A tyrosine on a strand of the target, a flavin reductase family protein from Halobacteria, marks a site where aromatic side chains, exposed backbone and acidic residues meet. The binder is a 121-residue nanobody, and both chains are numbered sequentially, with no antibody scheme. All structures and outcomes here are computed predictions, and none has been measured in an experiment.

Target sequence: MVSGDDFRTTLGTFATGVTVVTFTLDGDDHALTVNSFTSLSLDPPLVLWNCDVDASSHDLLEKADNYAVNILTEDQEELSTRFAGQHHEMDDPFEGIDLFRSETGAPIFEDTLAYLDCTIDARHEGGDHTIFVGRVEDAAVQNPDEQPLIFFRGNYEELAE

Starting nanobody: QVQLVESGGGVVQPGRSLRLSCAASGFTVNDYYMGWYRQAPGKQRELVASILSGSDRTYYADSVKGRFTISRDNSKNTMYLQMNSLKPEDTAVYYCAKFDWDGYGQLKAVWGQGTQVTVSS

A model of the two together, with the target as the first chain:
Amino acid sequence: MVSGDDFRTTLGTFATGVTVVTFTLDGDDHALTVNSFTSLSLDPPLVLWNCDVDASSHDLLEKADNYAVNILTEDQEELSTRFAGQHHEMDDPFEGIDLFRSETGAPIFEDTLAYLDCTIDARHEGGDHTIFVGRVEDAAVQNPDEQPLIFFRGNYEELAE
Amino acid sequence: QVQLVESGGGVVQPGRSLRLSCAASGFTVNDYYMGWYRQAPGKQRELVASILSGSDRTYYADSVKGRFTISRDNSKNTMYLQMNSLKPEDTAVYYCAKFDWDGYGQLKAVWGQGTQVTVSS
Repeated sequence: MVSGDDFRTTLGTFATGVTVVTFTLDGDDHALTVNSFTSLSLDPPLVLWNCDVDASSHDLLEKADNYAVNILTEDQEELSTRFAGQHHEMDDPFEGIDLFRSETGAPIFEDTLAYLDCTIDARHEGGDHTIFVGRVEDAAVQNPDEQPLIFFRGNYEELAE
Repeated sequence: QVQLVESGGGVVQPGRSLRLSCAASGFTVNDYYMGWYRQAPGKQRELVASILSGSDRTYYADSVKGRFTISRDNSKNTMYLQMNSLKPEDTAVYYCAKFDWDGYGQLKAVWGQGTQVTVSS
């Protein structure tokens, strides 16, 4: 039997980037920080990420039509922690953050490493998470000379340079 | 259950020092990335200092670098913020936070209730 601690420790050895997933619903912008992002398909261009069914954003995402994946630079740890899933909210977490919108209307952060602008193509149940498959309508590397924010073994890390 | 309780806030004169404490229960402070944040009136909550899990590696916002020191005492399961040379601009509610990836790809946070620091003459 896999203990929860053994499972978590094992998953943590798989180093990842850090993303903030953003979306709009009914005129309001929302975001949450995840590292469950992965590519899925080249043709059509698909990505996915997983959202906890108990997350406050989950019910909103069930109704949303889009999201953007914002891949963070090594200097954006504060942006990552700003959108952590939790019940103690800031008044307006987007205040002071420069946003633009591309094809789908999802908010996109201006100064990240890269973004993917997606329509929600499918939703799949996966135990205590929902898989949100996105069809990529636009994508760009915004800061090709910047280094990514890395997550490894429960810590933010950075590439050597 | 997992809880964070801040203490040590108060009213002090400019140039004085305070030490904030963040007492943790339900988890071991050394096992998690943790930080101190502050929210001044009319401002967004901002990161002040952070400390990596299992490590002495720390980060400080430019506005506090050289004046503030984050640390933890594993025997007391408590994180601290030593605040020296306090300025009126440091007036804020200070929060401690624990950050955890749930093993399923989402960053989760637990926040304390906050402690008020007021720097005035």

That tyrosine, target Tyr156, lies against the nanobody's CDR1, while CDR3 pairs with the backbone of target Thr33, Asn35 and Gly85. Each design is built on and compared with the template, the best sequence so far, initially the starting nanobody.

## Design 1: G105E/Q106E/A109P

In CDR3, Gly105 and Ala109 make backbone hydrogen bonds to target Asn35 and Gly85, and Gln106 rests against target Cys51 and Asp52. Replacing all three is strongly disfavored by the calculation. No reliable complex emerges. Proline cannot donate a backbone hydrogen bond and glutamate may crowd position 105, but the effects cannot be separated.

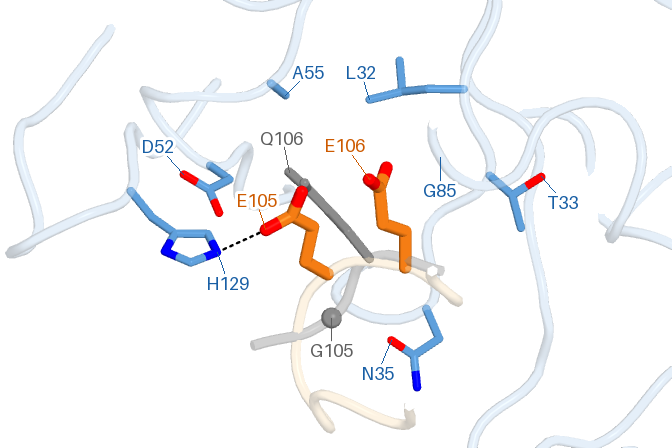
Q106E and G105E, with old side chains gray and new ones orange, near target Asn35, Asp52 and His129 in blue. Here and below, any dashes link polar atoms that lie close in one sampled model; the discussion ignores those that don't recur across predictions.

## Design 2: F99Q

Phe99 in CDR3 leans on target Thr81 and Ala84. Glutamine scores level with the template and is not kept. It turns toward target Phe151 and Tyr156, hydrogen bonding to the latter, which may offset the lost packing.

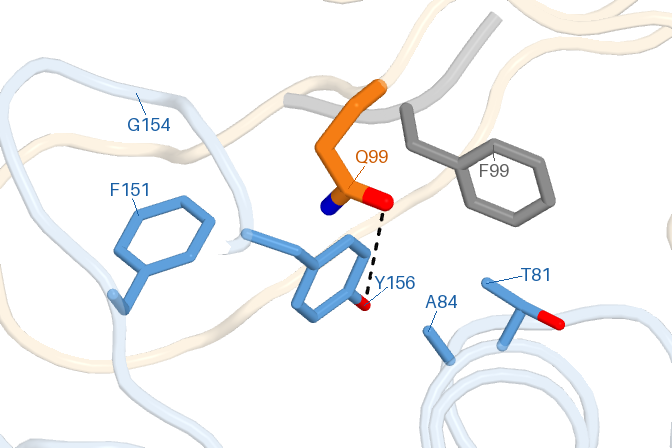
F99Q among target Thr81, Ala84, Phe151 and Tyr156.

## Design 3: L107K

Leu107 in CDR3 pairs with the backbone of target Thr33 and Gly85 and fits against Thr33 and Ala84. Lysine brings a large predicted loss. The nanobody can no longer be placed with confidence, probably because this largely nonpolar pocket cannot accommodate a charge.

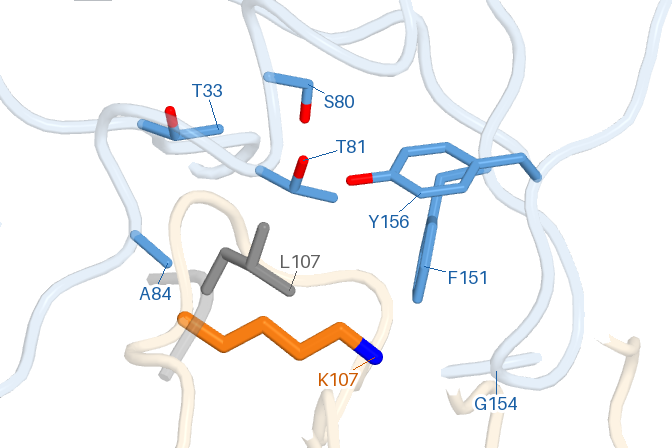
L107K laid onto the earlier pose, with target Thr33, Ala84, Phe151 and Tyr156.

## Design 4: L52A/Y104I/Q106E

Leu52 in CDR2 touches target Asn155. In CDR3, Tyr104 meets target Phe7 and His129, and Gln106 meets target Cys51 and Asp52. The design scores above the template and replaces it.

Ala52 only grazes target Asn155, Ile104 keeps the tyrosine's partners, and Glu106 hydrogen bonds to the backbone of target Asp52 despite their like charges. That bond or the more compact residue at 104 may help, though neither is tested alone.

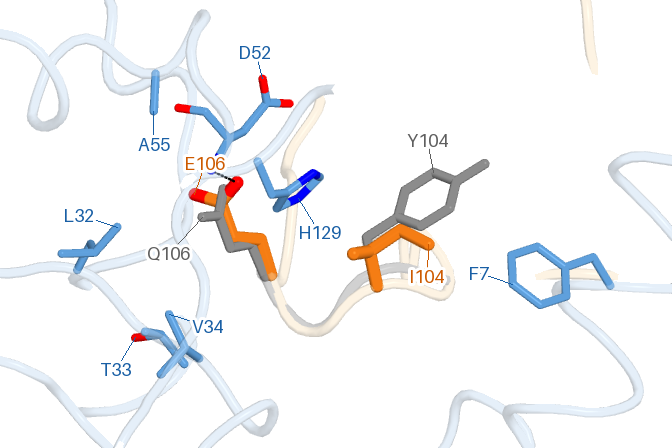
Q106E and Y104I beside target Phe7, Asp52 and His129.

## Design 5: G105S

Binder Gly105 holds target Asn35 through its backbone. Serine is favored by the calculation and is carried forward. It preserves that bond and adds hydrogen bonds to target Ser36 and the backbone of Asn50, while binder Trp101 gains one to Asn35. A small hydroxyl side chain seems to satisfy polar groups that glycine cannot reach.

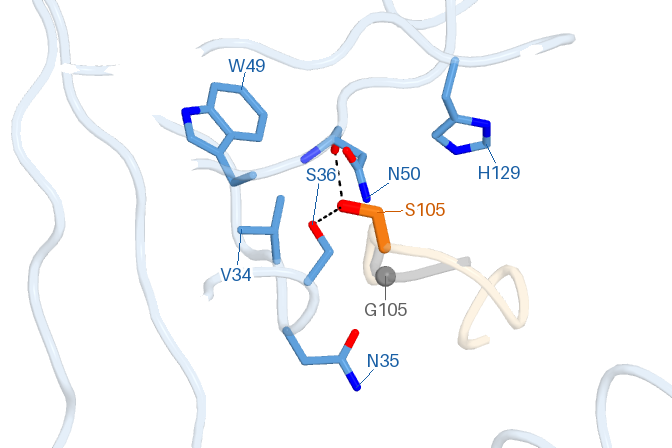
G105S with target Asn35, Ser36 and Asn50.

## Design 6: Y33N/D102W/I104Y

Tyr33 in CDR1 hydrogen bonds to target Glu77 and lies against Tyr156. In CDR3, the Asp102 backbone bonds to target Arg8, and Ile104 contacts target Phe7 and His129. Together the substitutions score far below the template. With no dependable pose to inspect, the cause is uncertain, although lost aromatic packing and added loop bulk are both plausible.

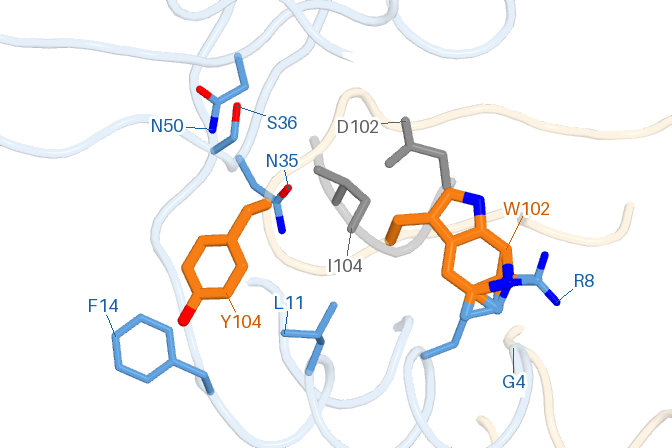
I104Y and D102W near target Arg8, Leu11 and Asn35.

## Design 7: I104Y/E106Q

These substitutions restore the starting residues where Ile104 touches target Phe7 and His129, and Glu106 touches target Leu32 and the Asp52 backbone. The predicted loss is large. Both restored residues make only glancing contact, and binder Ser105 loses its bond to target Ser36. This suggests that Ile104, Glu106 or both help seat the serine-bearing loop.

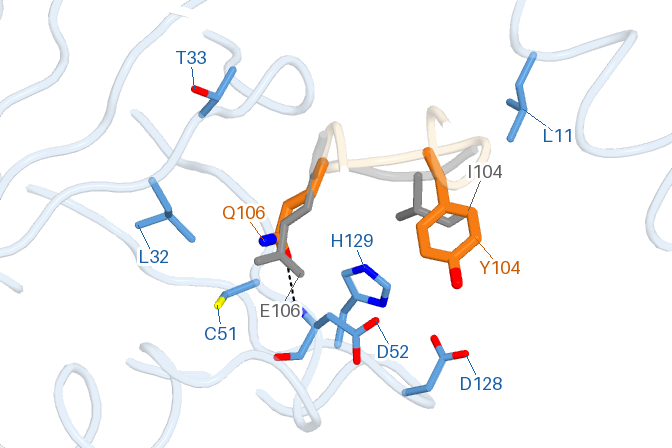
E106Q and I104Y with target Leu32, Asp52 and His129.

## Design 8: D102Y

Binder Asp102 bonds through its backbone to target Arg8, but also sits near the negative charge of target Asp52. The calculation strongly disfavors tyrosine. The ring rests on Arg8, while the backbone bond and a salt bridge from binder Asp100 to Arg8 disappear. Those polar links apparently matter more than relieving the repulsion.

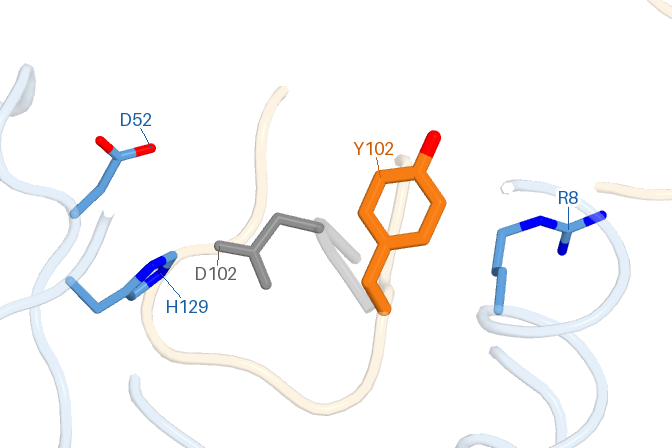
D102Y near target Arg8, Asp52 and His129.

## Design 9: S50D/W101F/E106G

Ser50 in CDR2 hydrogen bonds to target Glu77. Binder Trp101 lies against target Leu11, Gly12 and Phe151 and bonds to Asn35, while binder Glu106 holds the target Asp52 backbone. The combination scores below the template.

Asp50 now places a like charge beside Glu77, Phe101 shifts toward target Val18 and Thr33 without the indole's hydrogen bond, and Gly106 makes little contact. Any of these could contribute.

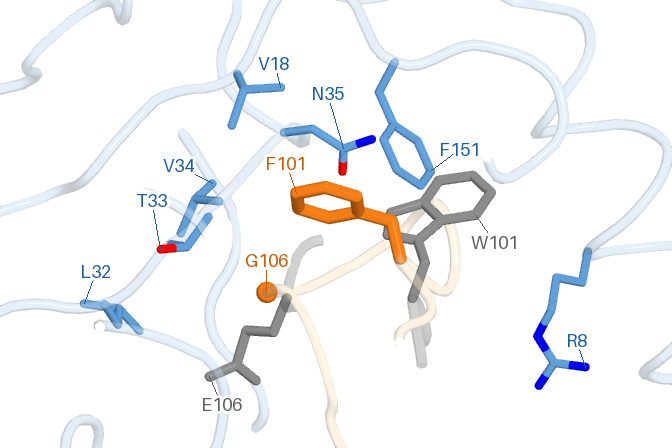
W101F and E106G among target Val18, Thr33, Asn35 and Phe151.

## Design 10: Y33R/L107F/A109G

Binder Tyr33 engages target Glu77 and Tyr156, Leu107 fits against target Thr33, Thr81 and Ala84, and Ala109 skims the loop around target Gly85. The result is a predicted loss. Arg33 forms a salt bridge with Glu77, Phe107 keeps its backbone bonds and reaches target Val18, Phe151 and Tyr156, and Gly109 stays peripheral. These apparently reasonable contacts do not explain the outcome.

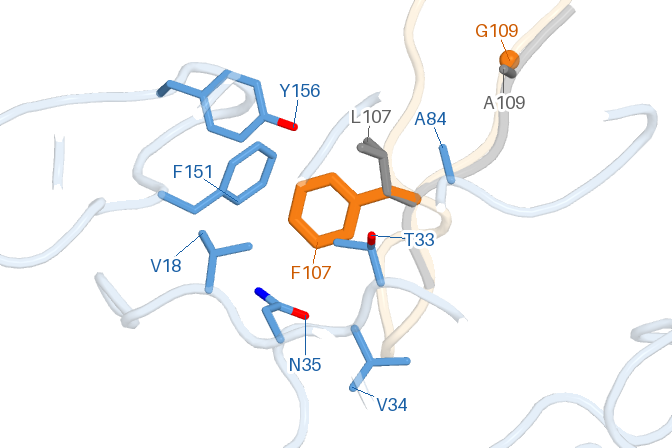
L107F and A109G with target Val18, Ala84, Phe151 and Tyr156.

## Design 11: Y33R/A52F

Binder Tyr33 again starts against target Glu77 and Tyr156, while Ala52 hardly reaches target Asn155. This pair scores far below the template. Arg33 makes its salt bridge, but Phe52 finds little to touch, and binder Ser53 and Arg57 lose hydrogen bonds to target Asn155 and Tyr156. CDR2 may be displaced, and either substitution could be responsible.

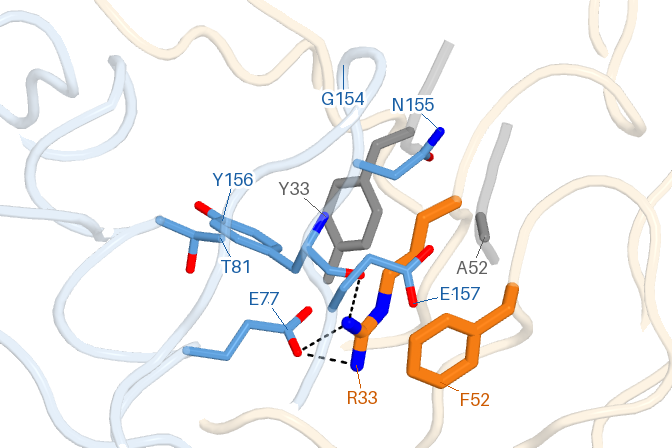
Y33R and A52F near target Glu77, Asn155 and Tyr156.

## Design 12: S53R/F99V

Ser53 in CDR2 hydrogen bonds to target Asn155, and Phe99 in CDR3 rests on target Thr81 and Ala84. A large predicted gain makes this design the template.

Arg53 retains the backbone bond to Asn155, lies along target Gly154 and reaches the backbone of target Arg153. Val99 settles against target Tyr156, and framework Tyr37 gains contact with target Glu77 and Glu78. Arginine's reach and a closer fit around the smaller valine may both contribute, but their shares are unknown.

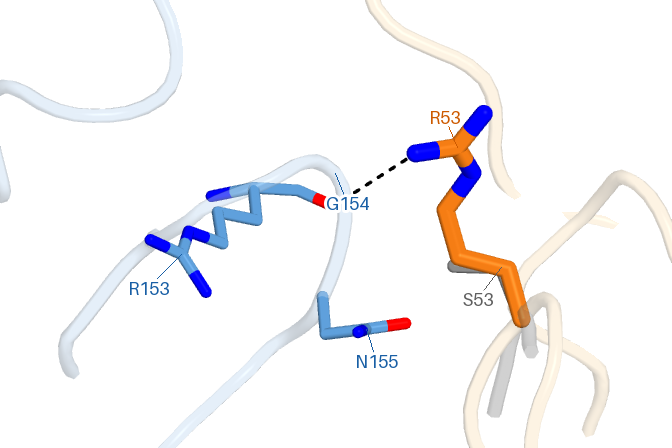
S53R beside target Arg153, Gly154 and Asn155.

## Design 13: Y59H

Tyr59 in CDR2 only brushes target Glu158. Histidine leaves the prediction essentially unchanged, and the template stays. Its contact is just as faint, suggesting that this position carries little of the interface.

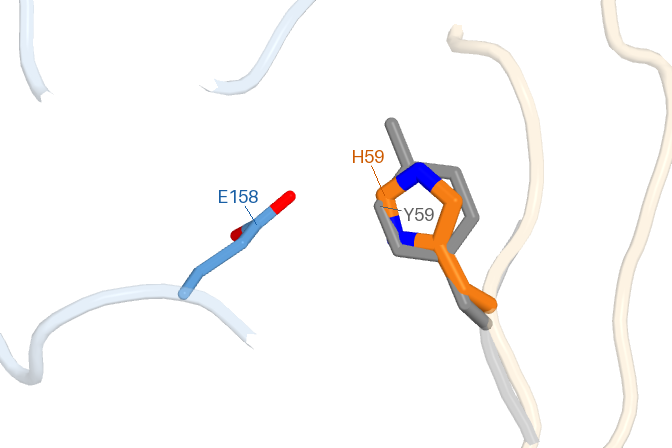
Y59H next to target Glu158.

## Design 14: V99W

Binder Val99 sits against target Tyr156. Tryptophan is heavily disfavored by the calculation. It contacts target Thr81 and Ala84, as phenylalanine does, and binder Tyr37 loses its contacts with target Glu77 and Glu78. A large ring here probably holds the framework away from that helix.

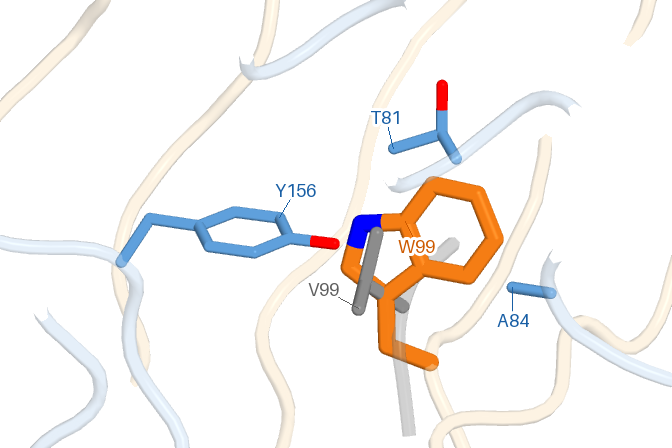
V99W with target Thr81, Ala84 and Tyr156.

## Design 15: R53Q/L107S

Binder Arg53 spans target Arg153 to Asn155, and Leu107 now nestles among target Thr33, Asn35, Phe151 and Tyr156. Changing both gives a large predicted loss. Gln53 lacks the bond to Arg153, while Ser107 keeps only its backbone bond to target Gly85. Emptying the pocket is a likely cost, although the shorter side chain at 53 may add to it.

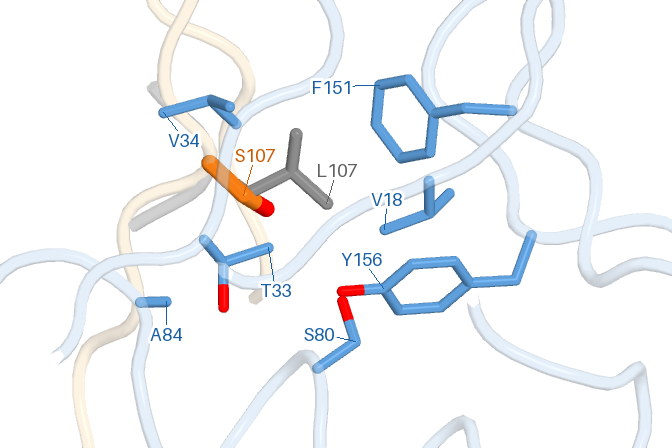
L107S among target Thr33, Phe151 and Tyr156.

## Design 16: S50N/R57Y/V99I

In CDR2, Ser50 now scarcely meets target Glu77, and Arg57 forms a salt bridge with target Glu157. Binder Val99 touches target Tyr156. The design scores below the template. Asn50 gains a hydrogen bond to Glu77 and Ile99 adds contact with target Thr81, but Tyr57 has no stable partner. The missing salt bridge may outweigh these additions, or the extra bulk at 99 may itself be a cost.

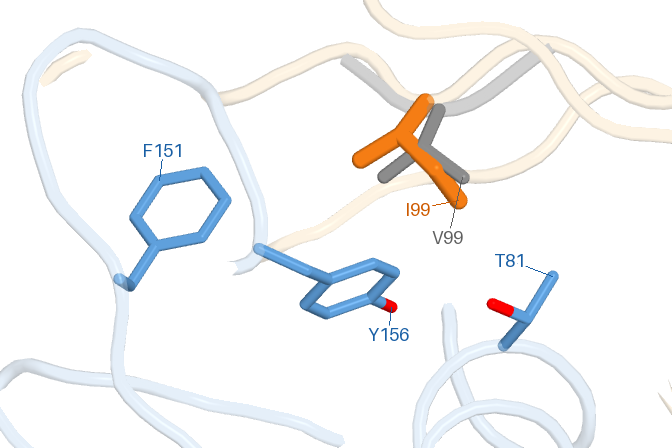
V99I near target Thr81, Phe151 and Tyr156.

## Design 17: A97L

Ala97, at the base of CDR3, is in marginal contact with target Thr81. Leucine scores about the same and is not adopted. It engages Thr81 no more closely, so the added bulk seems to offer the interface little.

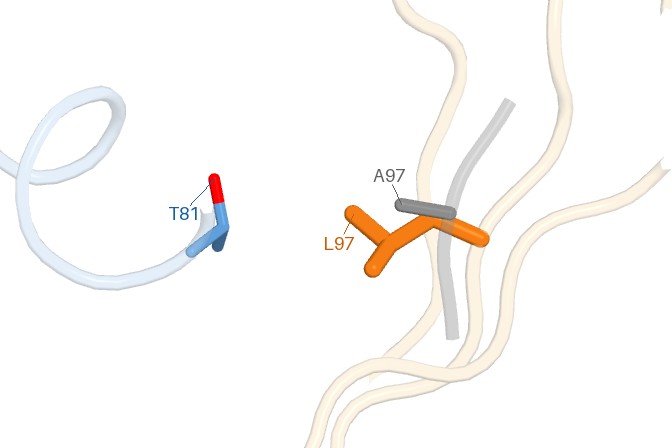
A97L beside target Thr81.

## What the target wants

Design 12 is the best overall and scores far above the starting nanobody, carrying L52A/S53R/F99V/Y104I/G105S/Q106E in a confidently predicted complex.

Final nanobody: QVQLVESGGGVVQPGRSLRLSCAASGFTVNDYYMGWYRQAPGKQRELVASIARGSDRTYYADSVKGRFTISRDNSKNTMYLQMNSLKPEDTAVYYCAKVDWDGISELKAVWGQGTQVTVSS

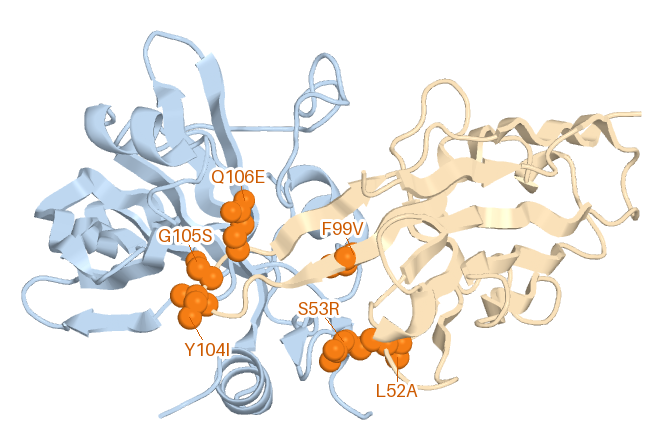
The final complex, with the target pale blue, the binder pale orange and side chains that differ from the start as orange spheres.

The predictions favor a CDR3 that pairs with the backbone of target Thr33, Asn35 and Gly85. Within that loop, they favor a small hydrogen-bonding serine at 105 and a nonpolar leucine at 107, facing target Phe151 and Tyr156. Ile104 and Glu106 are supported as a pair, and aspartate is preferred to tyrosine at 102. Trp101 supplies both packing and a hydrogen bond, though it is never changed alone.

Around target Tyr156, the favored binder combines a compact Val99 with a long Arg53 that reaches the target backbone. It also keeps Tyr33 and Tyr37 against target Glu77, and Arg57 paired with target Glu157. Binder positions 59 and 97 are indifferent to the substitutions tried.

The clearest things to avoid are lysine at 107, tryptophan at 99 and tyrosine at 102. Designs that replace Tyr33 or Arg57, or shrink Leu107, are also disfavored, though always alongside other substitutions. A new salt bridge or broader packing does not guarantee a predicted gain, particularly when existing hydrogen bonds are lost along the way.